# Redesigning a minibinder against an AraC family regulator: an interface notebook

Target, AraC family transcriptional regulator from *Campylobacter* (possibly one domain of it): MADQLYPAYGHVQTPIEALSFYRQSEPSDFIATIYEPSVYLCLRGGKMVEFSGKQYRYDTQKFLLCASDLPLLGRVEHCPFLSVSIKFQSEDILEALKEIEGQSHAGRLP

Starting binder, a 78-residue minibinder: HNGKIKKYRLKLLYEDDNTRTIEVILQLDDEIVTIIVTTIKKPKKGEPVLEVGVEKRTEDDKGVKEQYNPAVFPKSLL

In silico complex, binder last:
Amino acid sequence: MADQLYPAYGHVQTPIEALSFYRQSEPSDFIATIYEPSVYLCLRGGKMVEFSGKQYRYDTQKFLLCASDLPLLGRVEHCPFLSVSIKFQSEDILEALKEIEGQSHAGRLP
Amino acid sequence: HNGKIKKYRLKLLYEDDNTRTIEVILQLDDEIVTIIVTTIKKPKKGEPVLEVGVEKRTEDDKGVKEQYNPAVFPKSLL
């Protein structure tokens, strides 16, 4: 069970570099983080990020688009929080898709 | 619900010089969430404008679609 191997909060990197998940069970104080070019989708809960004095919230009704490397202050406001990060312009997305289409298994099953 | 992700799949649906559409299929405990991300490159003076359309589809009897509203950071913040 994947959730038995992962704590109540934290980042979960998948074998596809562009795709990762983040979980947090309790609200937090602001945490400084470098966000990479990505789309961040909220499946549960809600989070607020602050950049240059402006606040941006994303939840199950809004997604966050980060178009460049940005130092953000982030705070999970509503829990349980579950988000999905999808990097764009990543070579790993293209490589994973080639494996699926070509039916080649260069990455082999773990 | 509990928000556990049981499995996931990433699929390139469409790509040309201006557009890339990616489908992410997530299976949670009691639902399947399909996320469609379409990135549109609009070459203009200086730099491309990056637009992202995101829609969520939850598998139920109706297959209802929901559009996400962006909270966007413009590239000009660089």

## The target face

AraC family proteins are regulators of transcription. The site studied here is built mostly from the target's strands, with one helix and several loops at its edges. Leu19, Phe21, Leu41, Leu43, Phe63 and Leu65 give the strands an apolar character, and Ile93, Ala96, Leu97 and Ile100 add a greasy helical patch. Charge is scattered around them: Arg23, Arg44, Lys62 and Arg108 are positive, Asp92 and Glu101 negative.

The starting binder could not be placed on this surface with any confidence. Each variant below was compared with the parent, meaning the best design up to that point. All structures and effects described are model-based predictions, and none has been tested at the bench.

## First strand: position 10

The first variant carried methionine in place of Leu10, on the binder's first strand. It was a far better predicted binder and became the parent. Leu10 had no trustworthy placement to describe, whereas Met10 settled against the target's Ile16, Ala18, Leu19 and Leu97. An apolar side chain fits such surroundings, but leucine is apolar too, so the contacts do not explain why so small a mutation had so large an effect.

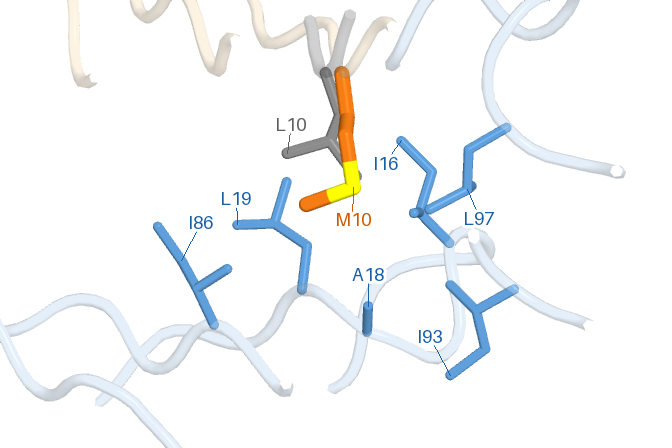
Close-up of methionine in place of Leu10, with the old side chain gray, the new one orange, and target residues including Ile16, Ala18, Leu19 and Leu97 blue. Each close-up shows one of several predicted models, with close polar atoms joined by dashes; the text goes by what most predictions agree on, which may be fewer bonds.

## Fifth strand: positions 69 and 67

Next came leucine in place of Asn69, on the fifth strand. The mutation was predicted to strengthen binding by a large margin, and it was kept. Asn69 had made no lasting contact with the target; Leu69 lay against Gln61 and Phe63. The likely reason is that an apolar side chain suits Phe63 better than a polar amide does. The binder also shifted in its pose. Its Gln67 gained a hydrogen bond to Gln61 and its Glu15 a salt bridge with Lys98, while Asp29 lost its salt bridge with Arg44.

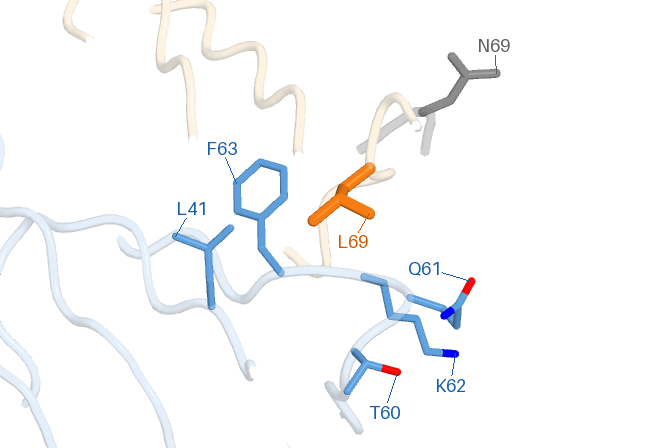
Close-up of leucine in place of Asn69, with the target's Leu41, Thr60, Gln61, Lys62 and Phe63.

Two residues earlier on the same strand, a variant had arginine in place of Gln67. It ranked far worse, and the parent stayed as it was. In the parent, Gln67 hydrogen-bonded to the target's Gln61. With Arg67 the complex had no reliable pose, so its new contacts cannot be read. Arginine is longer and positively charged where glutamine is neutral, which may be why it could not stand in.

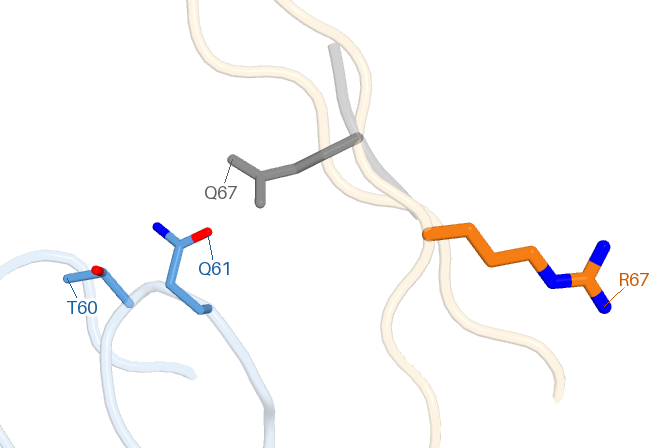
Arginine in place of Gln67, laid onto the earlier design's pose, with the target's Thr60 and Gln61.

## The N-terminal segment and two distant loops

A further variant put valine in place of Lys6, at the start of the first strand. It was predicted to be neutral, and the parent was retained. The Lys6 side chain had found no stable partner on the target. In the variant, the backbone at Val6 hydrogen-bonded with the backbone of Gly102, but the pose moved and Glu15 lost its salt bridge with Lys98. These changes may simply have offset one another.

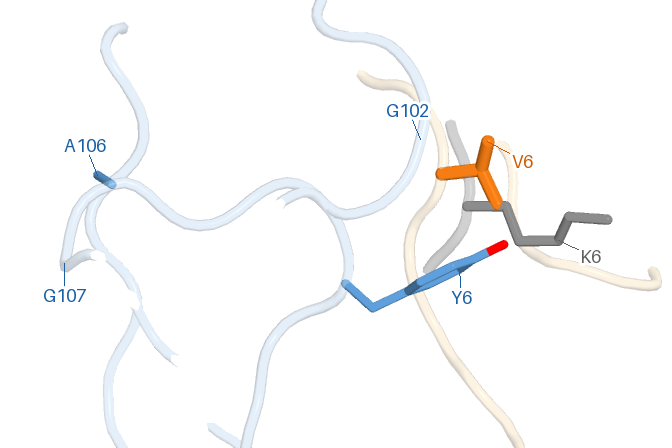
Close-up of valine in place of Lys6, with the target's Tyr6, Gly102, Ala106 and Gly107.

Three mutations then arrived together: asparagine in place of Gly3 in the N-terminal loop, lysine in place of Gly53 on the fourth strand, and proline in place of Leu77 in the C-terminal loop. The combination was a better predicted binder, and all three were carried forward. Gly3 had only grazed Arg23 and Leu82; Asn3 sat against Pro80, and its side chain hydrogen-bonded to the backbone of Phe81. Lys53, like Gly53 before it, had no settled contact. Pro77 rested on Phe51, where Leu77 had made only slight contact with Ser52 and Lys54.

The pose shifted as well. The backbone of Asn2 gained a hydrogen bond to Arg44, and Ile5 reached Leu43. Asparagine offers a hydrogen-bonding side chain that glycine lacks, but the gain cannot be assigned to any one of the three mutations.

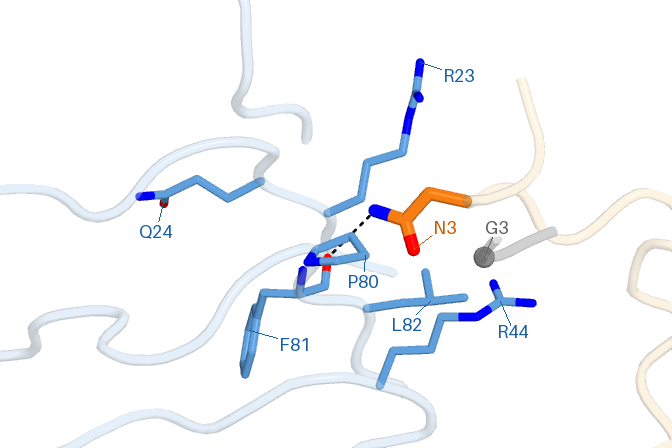
Close-up of asparagine in place of Gly3, with the target's Arg23, Gln24, Arg44, Pro80, Phe81 and Leu82.

## Third strand, fifth strand and the C-terminal loop

The next variant combined asparagine in place of Thr39, asparagine in place of Gln67, and valine in place of Phe73. Together they ranked worse, and none was kept. Thr39 had touched Phe88 and Ile93, and Gln67 had hydrogen-bonded to Gln61; neither replacement kept a steady contact. Phe73 had spread across Leu65, Ala67, Leu97, Ile100 and Glu101, with a backbone-to-backbone hydrogen bond to Gly102. Val73 kept only Leu65. Valine is much smaller than phenylalanine, which probably accounts for the shrunken contact, but the three effects cannot be separated.

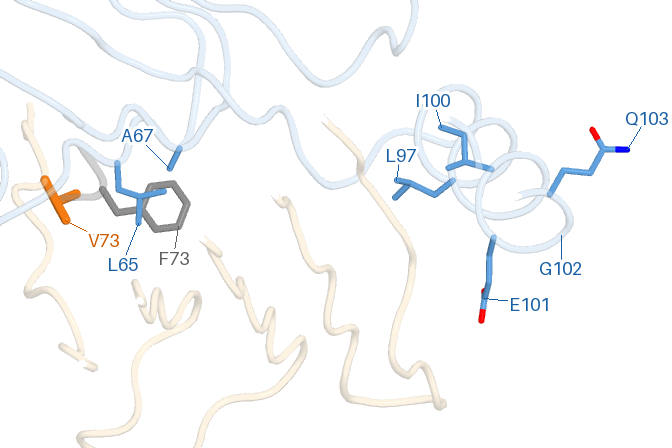
Close-up of valine in place of Phe73, with target residues including Leu65, Ala67, Leu97, Ile100 and Gly102.

## N-terminal loop and fifth strand revisited

At position 5, glutamine was introduced in place of Ile5. This mutation was predicted to weaken binding, and isoleucine remained. Ile5 had been in contact with three apolar target residues, Phe21, Leu43 and Leu82, while Gln5 held on to none of them. A polar amide is probably a poor match for that setting. The pose moved too: Tyr8 gained a hydrogen bond to His105, but Asn3 lost its contacts with Pro80 and Phe81.

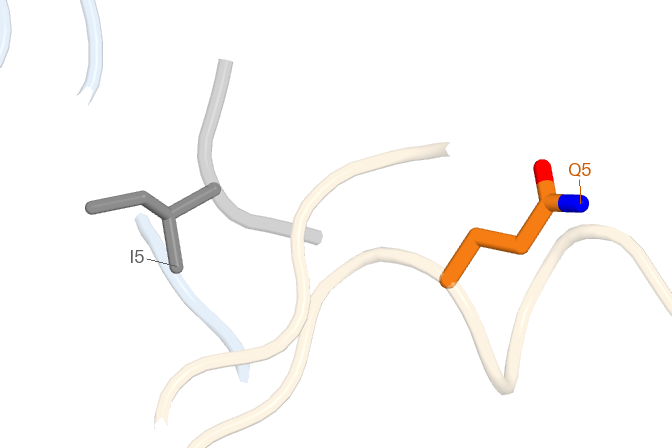
Glutamine in place of Ile5, with the old binder laid onto the new pose and no target residue close enough to be drawn.

Position 69 was then tried with phenylalanine in place of Leu69. The result was a poorer predicted binder, so leucine stayed. Both side chains touched the same target residues, Leu41, Gln61 and Phe63, so the local contacts do not explain the drop. The recorded losses lay elsewhere: the Asn2 backbone gave up its hydrogen bond to Arg44, Asn3 moved off Pro80, and Leu28 left Leu43.

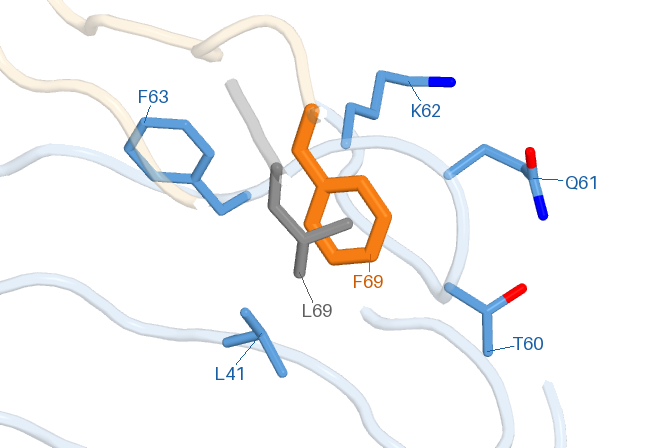
Close-up of phenylalanine in place of Leu69, with the target's Leu41, Thr60, Gln61, Lys62 and Phe63.

Another triple variant carried aspartate in place of Asn3, glycine in place of Gln67, and glycine in place of Leu69. It ranked far worse and was set aside. Asp3 formed a salt bridge with Arg44, and its backbone hydrogen-bonded to Arg23, but Asn3's contacts with Pro80 and Phe81 were gone. Gly67 lost the link to Gln61. Gly69 kept only a backbone-to-backbone hydrogen bond with Gln61. Glycine has no side chain to cover an apolar surface, a likely part of the problem, though the individual shares are unknown.

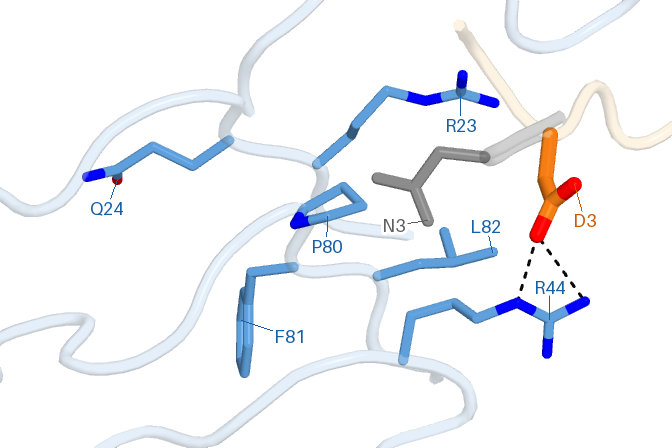
Close-up of aspartate in place of Asn3, with the target's Arg23, Gln24, Arg44, Pro80, Phe81 and Leu82.

## The C-terminal loop

In the loop after the fifth strand, isoleucine was placed in place of Val72. It was predicted to be deleterious, and valine was retained. Ile72 reproduced Val72's contacts with Tyr56, Lys62 and Leu64, as well as the backbone hydrogen bonds with Phe63 and Leu65. The cause is therefore not visible at the site itself. Farther away, Lys41 lost its salt bridge with Asp92, and the binder's Glu15 came close to that same aspartate, an unfavorable pairing of like charges.

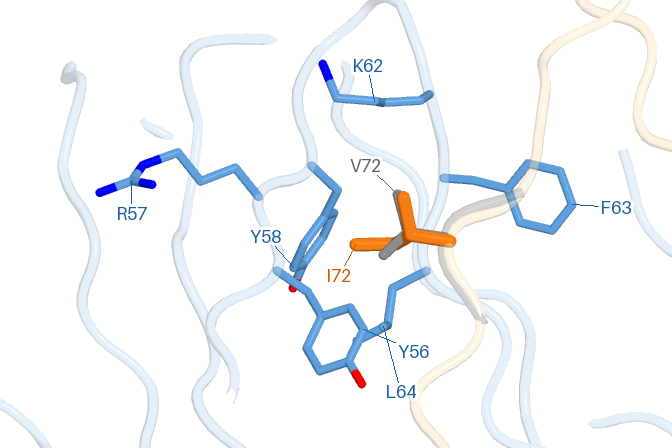
Close-up of isoleucine in place of Val72, with target residues including Tyr56, Lys62, Phe63 and Leu64.

Nearby, a variant had alanine in place of Ser76. It ranked about the same, and the parent did not change. In both designs the backbone at position 76 hydrogen-bonded to Glu101. The serine hydroxyl was not part of that bond, which probably explains why removing it cost so little.

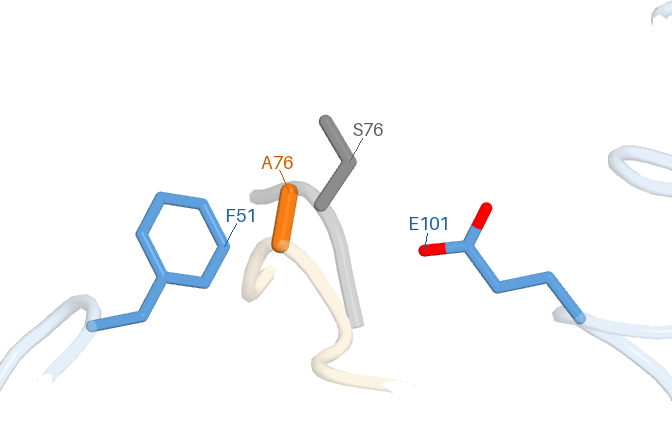
Close-up of alanine in place of Ser76, with the target's Phe51 and Glu101.

The same loop was changed again with tyrosine in place of Pro70. Binding was predicted to weaken greatly, and proline stayed. Pro70 had rested on Lys62, and its backbone had hydrogen-bonded with that of Phe63. Tyr70 had no steady contact, and the whole binder shifted. Tyrosine is far bulkier than proline, so it may not have fitted in the same place.

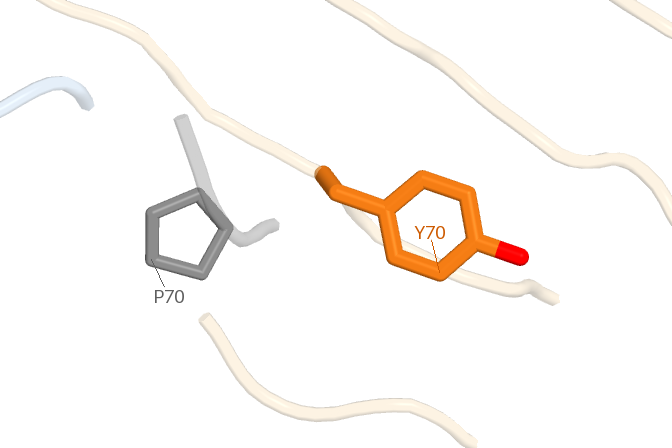
Tyrosine in place of Pro70, with the old binder laid onto the new pose and no target residue close enough to be drawn.

## Loops at both ends of the chain

One variant joined phenylalanine in place of Asn2, glutamine in place of Ile5, and arginine in place of Lys75. It was a poorer predicted binder, and the parent stood. Phe2 lost the backbone hydrogen bond to Arg44, and Gln5 again abandoned Phe21, Leu43 and Leu82. Position 75 touched the target only lightly with either residue. Glutamine at position 5 had already ranked worse alone, so it may well have contributed here; the other two mutations remain unresolved.

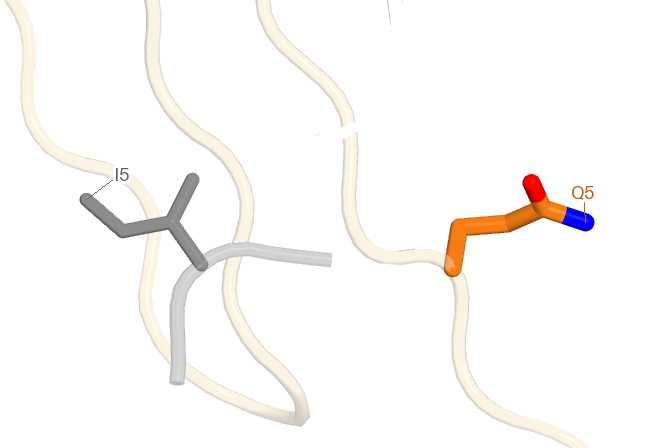
Glutamine in place of Ile5 from the triple variant, with the old binder laid onto the new pose and no target residue close enough to be drawn.

In the loop after the second strand, phenylalanine was tested in place of Leu28. It ranked worse and was not adopted. Phe28 kept Leu43 and added Leu82, so its own contacts grew. Meanwhile, Asn3 lost its hydrogen bond to the Phe81 backbone, Ile5 lost Leu43, and Val49 lost Ala96. The larger ring may have disturbed its neighbors, though the contacts do not prove it.

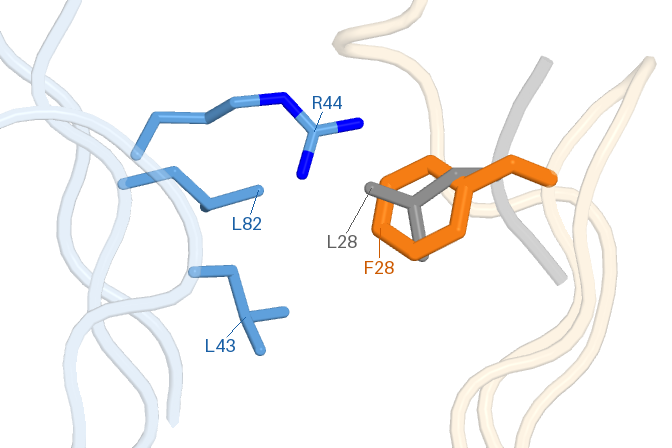
Close-up of phenylalanine in place of Leu28, with the target's Leu43, Arg44 and Leu82.

Another combination had proline in place of Asn3, threonine in place of Ile32, and threonine in place of Pro70. It was predicted to be strongly deleterious, and the parent was left alone. No dependable pose emerged, so the replacements' contacts are unknown. In the parent, Asn3 bonded to the Phe81 backbone, Pro70 engaged Lys62 and Phe63, and Ile32 had no steady target contact. Proline lacks the side-chain amide that Asn3 used, but the blame cannot be divided among the three.

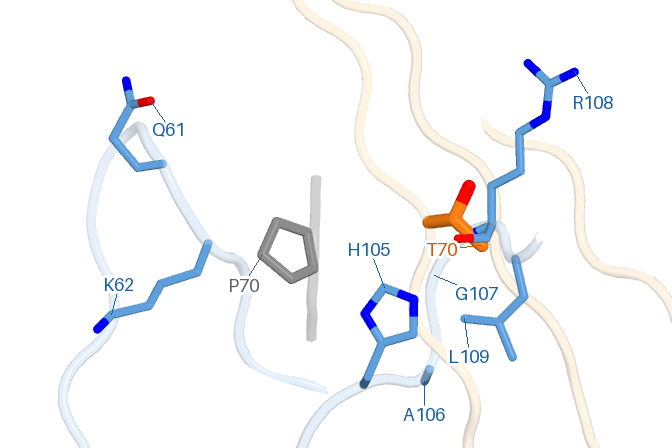
Threonine in place of Pro70, laid onto the earlier design's pose, with target residues including Gln61, Lys62, Ala106 and Arg108.

## The fourth strand

On the fourth strand, methionine took the place of Glu51. The variant ranked worse, and glutamate was kept. Glu51 had formed a salt bridge with the target's Arg108; Met51 made no steady contact. An uncharged side chain cannot replace that pairing, which probably explains much of the loss. The pose also shifted, and Val49 moved off Ala96.

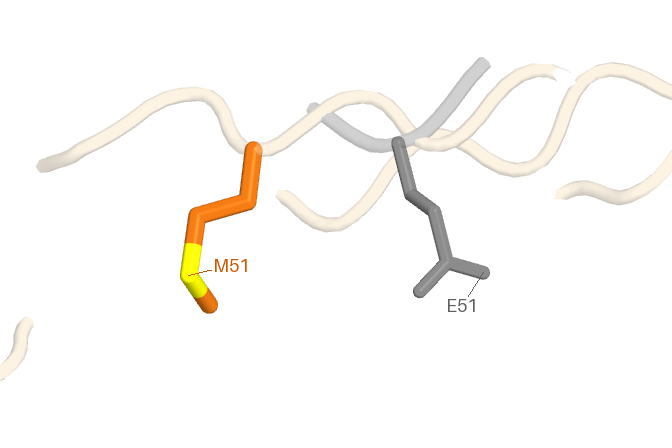
Methionine in place of Glu51, with the old binder laid onto the new pose and no target residue close enough to be drawn.

## Both terminal loops together

The last variant combined glutamine in place of Asn3, leucine in place of Lys4, and threonine in place of Pro74. It was a poorer predicted binder, and its mutations were dropped. Gln3 turned to Arg44, with a hydrogen bond and close contact, but gave up Pro80 and Phe81. Leu4 still lay on Arg23, as Lys4 had. Pro74 had covered Phe51, Tyr56 and Leu64, while Thr74 only skimmed Leu65 and Ala67. The smaller, more polar threonine may suit that spot less well, but no single mutation was isolated.

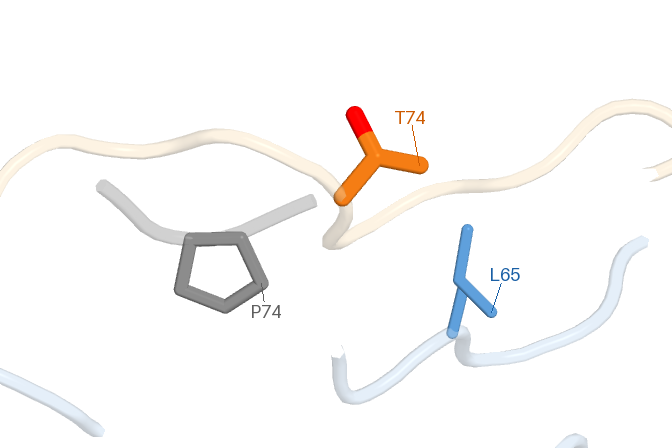
Threonine in place of Pro74, with the old binder laid onto the new pose and the target's Leu65.

## The finished complex

The best design was the parent set by the asparagine, lysine and proline combination. It carries Asn3, Met10, Lys53, Leu69 and Pro77, and it ranked far better than the starting binder, with a confident predicted interface.

Final binder: HNNKIKKYRMKLLYEDDNTRTIEVILQLDDEIVTIIVTTIKKPKKGEPVLEVKVEKRTEDDKGVKEQYLPAVFPKSPL

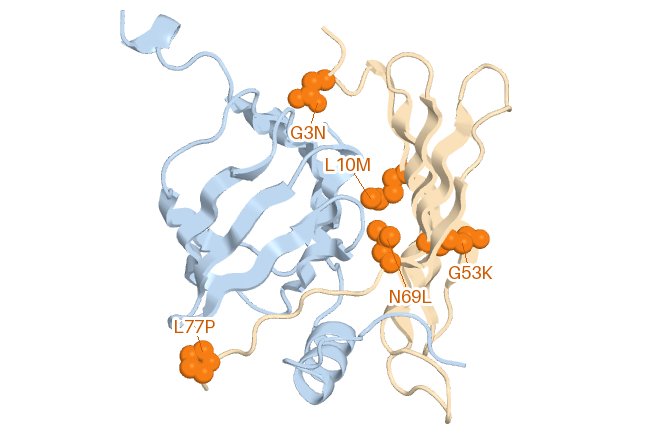
The whole final complex, with the target pale blue, the binder pale orange, and the side chains that differ from the starting design shown as orange spheres.

## What this target wants from a binder

The predictions favor apolar side chains of the right size over the target's greasy strands. Isoleucine at position 5 suits Phe21, Leu43 and Leu82, and glutamine there ranked worse both alone and in company. Leucine at position 69 outranked asparagine and phenylalanine in single swaps. Methionine at position 10, leucine at 28 and valine at 72 were each favored over the one alternative tried. Phe73 makes broad contact, but its replacement was tested only in a group.

Polar and charged groups are favored where they have a definite partner. Glu51 pairs with Arg108, and losing that charge was costly. Gln67 bonds to Gln61; arginine failed there alone, while asparagine and glycine appeared only in losing combinations. Asn3 fits Pro80 and the Phe81 backbone, yet every change at position 3 came with others, so its own value is uncertain.

Proline at position 70 is strongly favored over tyrosine, and threonine there also belonged to a losing set. Positions 6 and 76 looked tolerant of the single changes tried.

What to avoid, on this evidence, is a polar amide facing the apolar strands, loss of the charge facing Arg108, and the assumption that a larger side chain is better. Phenylalanine at 28 and 69 and isoleucine at 72 kept their local contacts and still ranked worse, so a new side chain has to be judged by the whole predicted interface as well as by its own neighbors.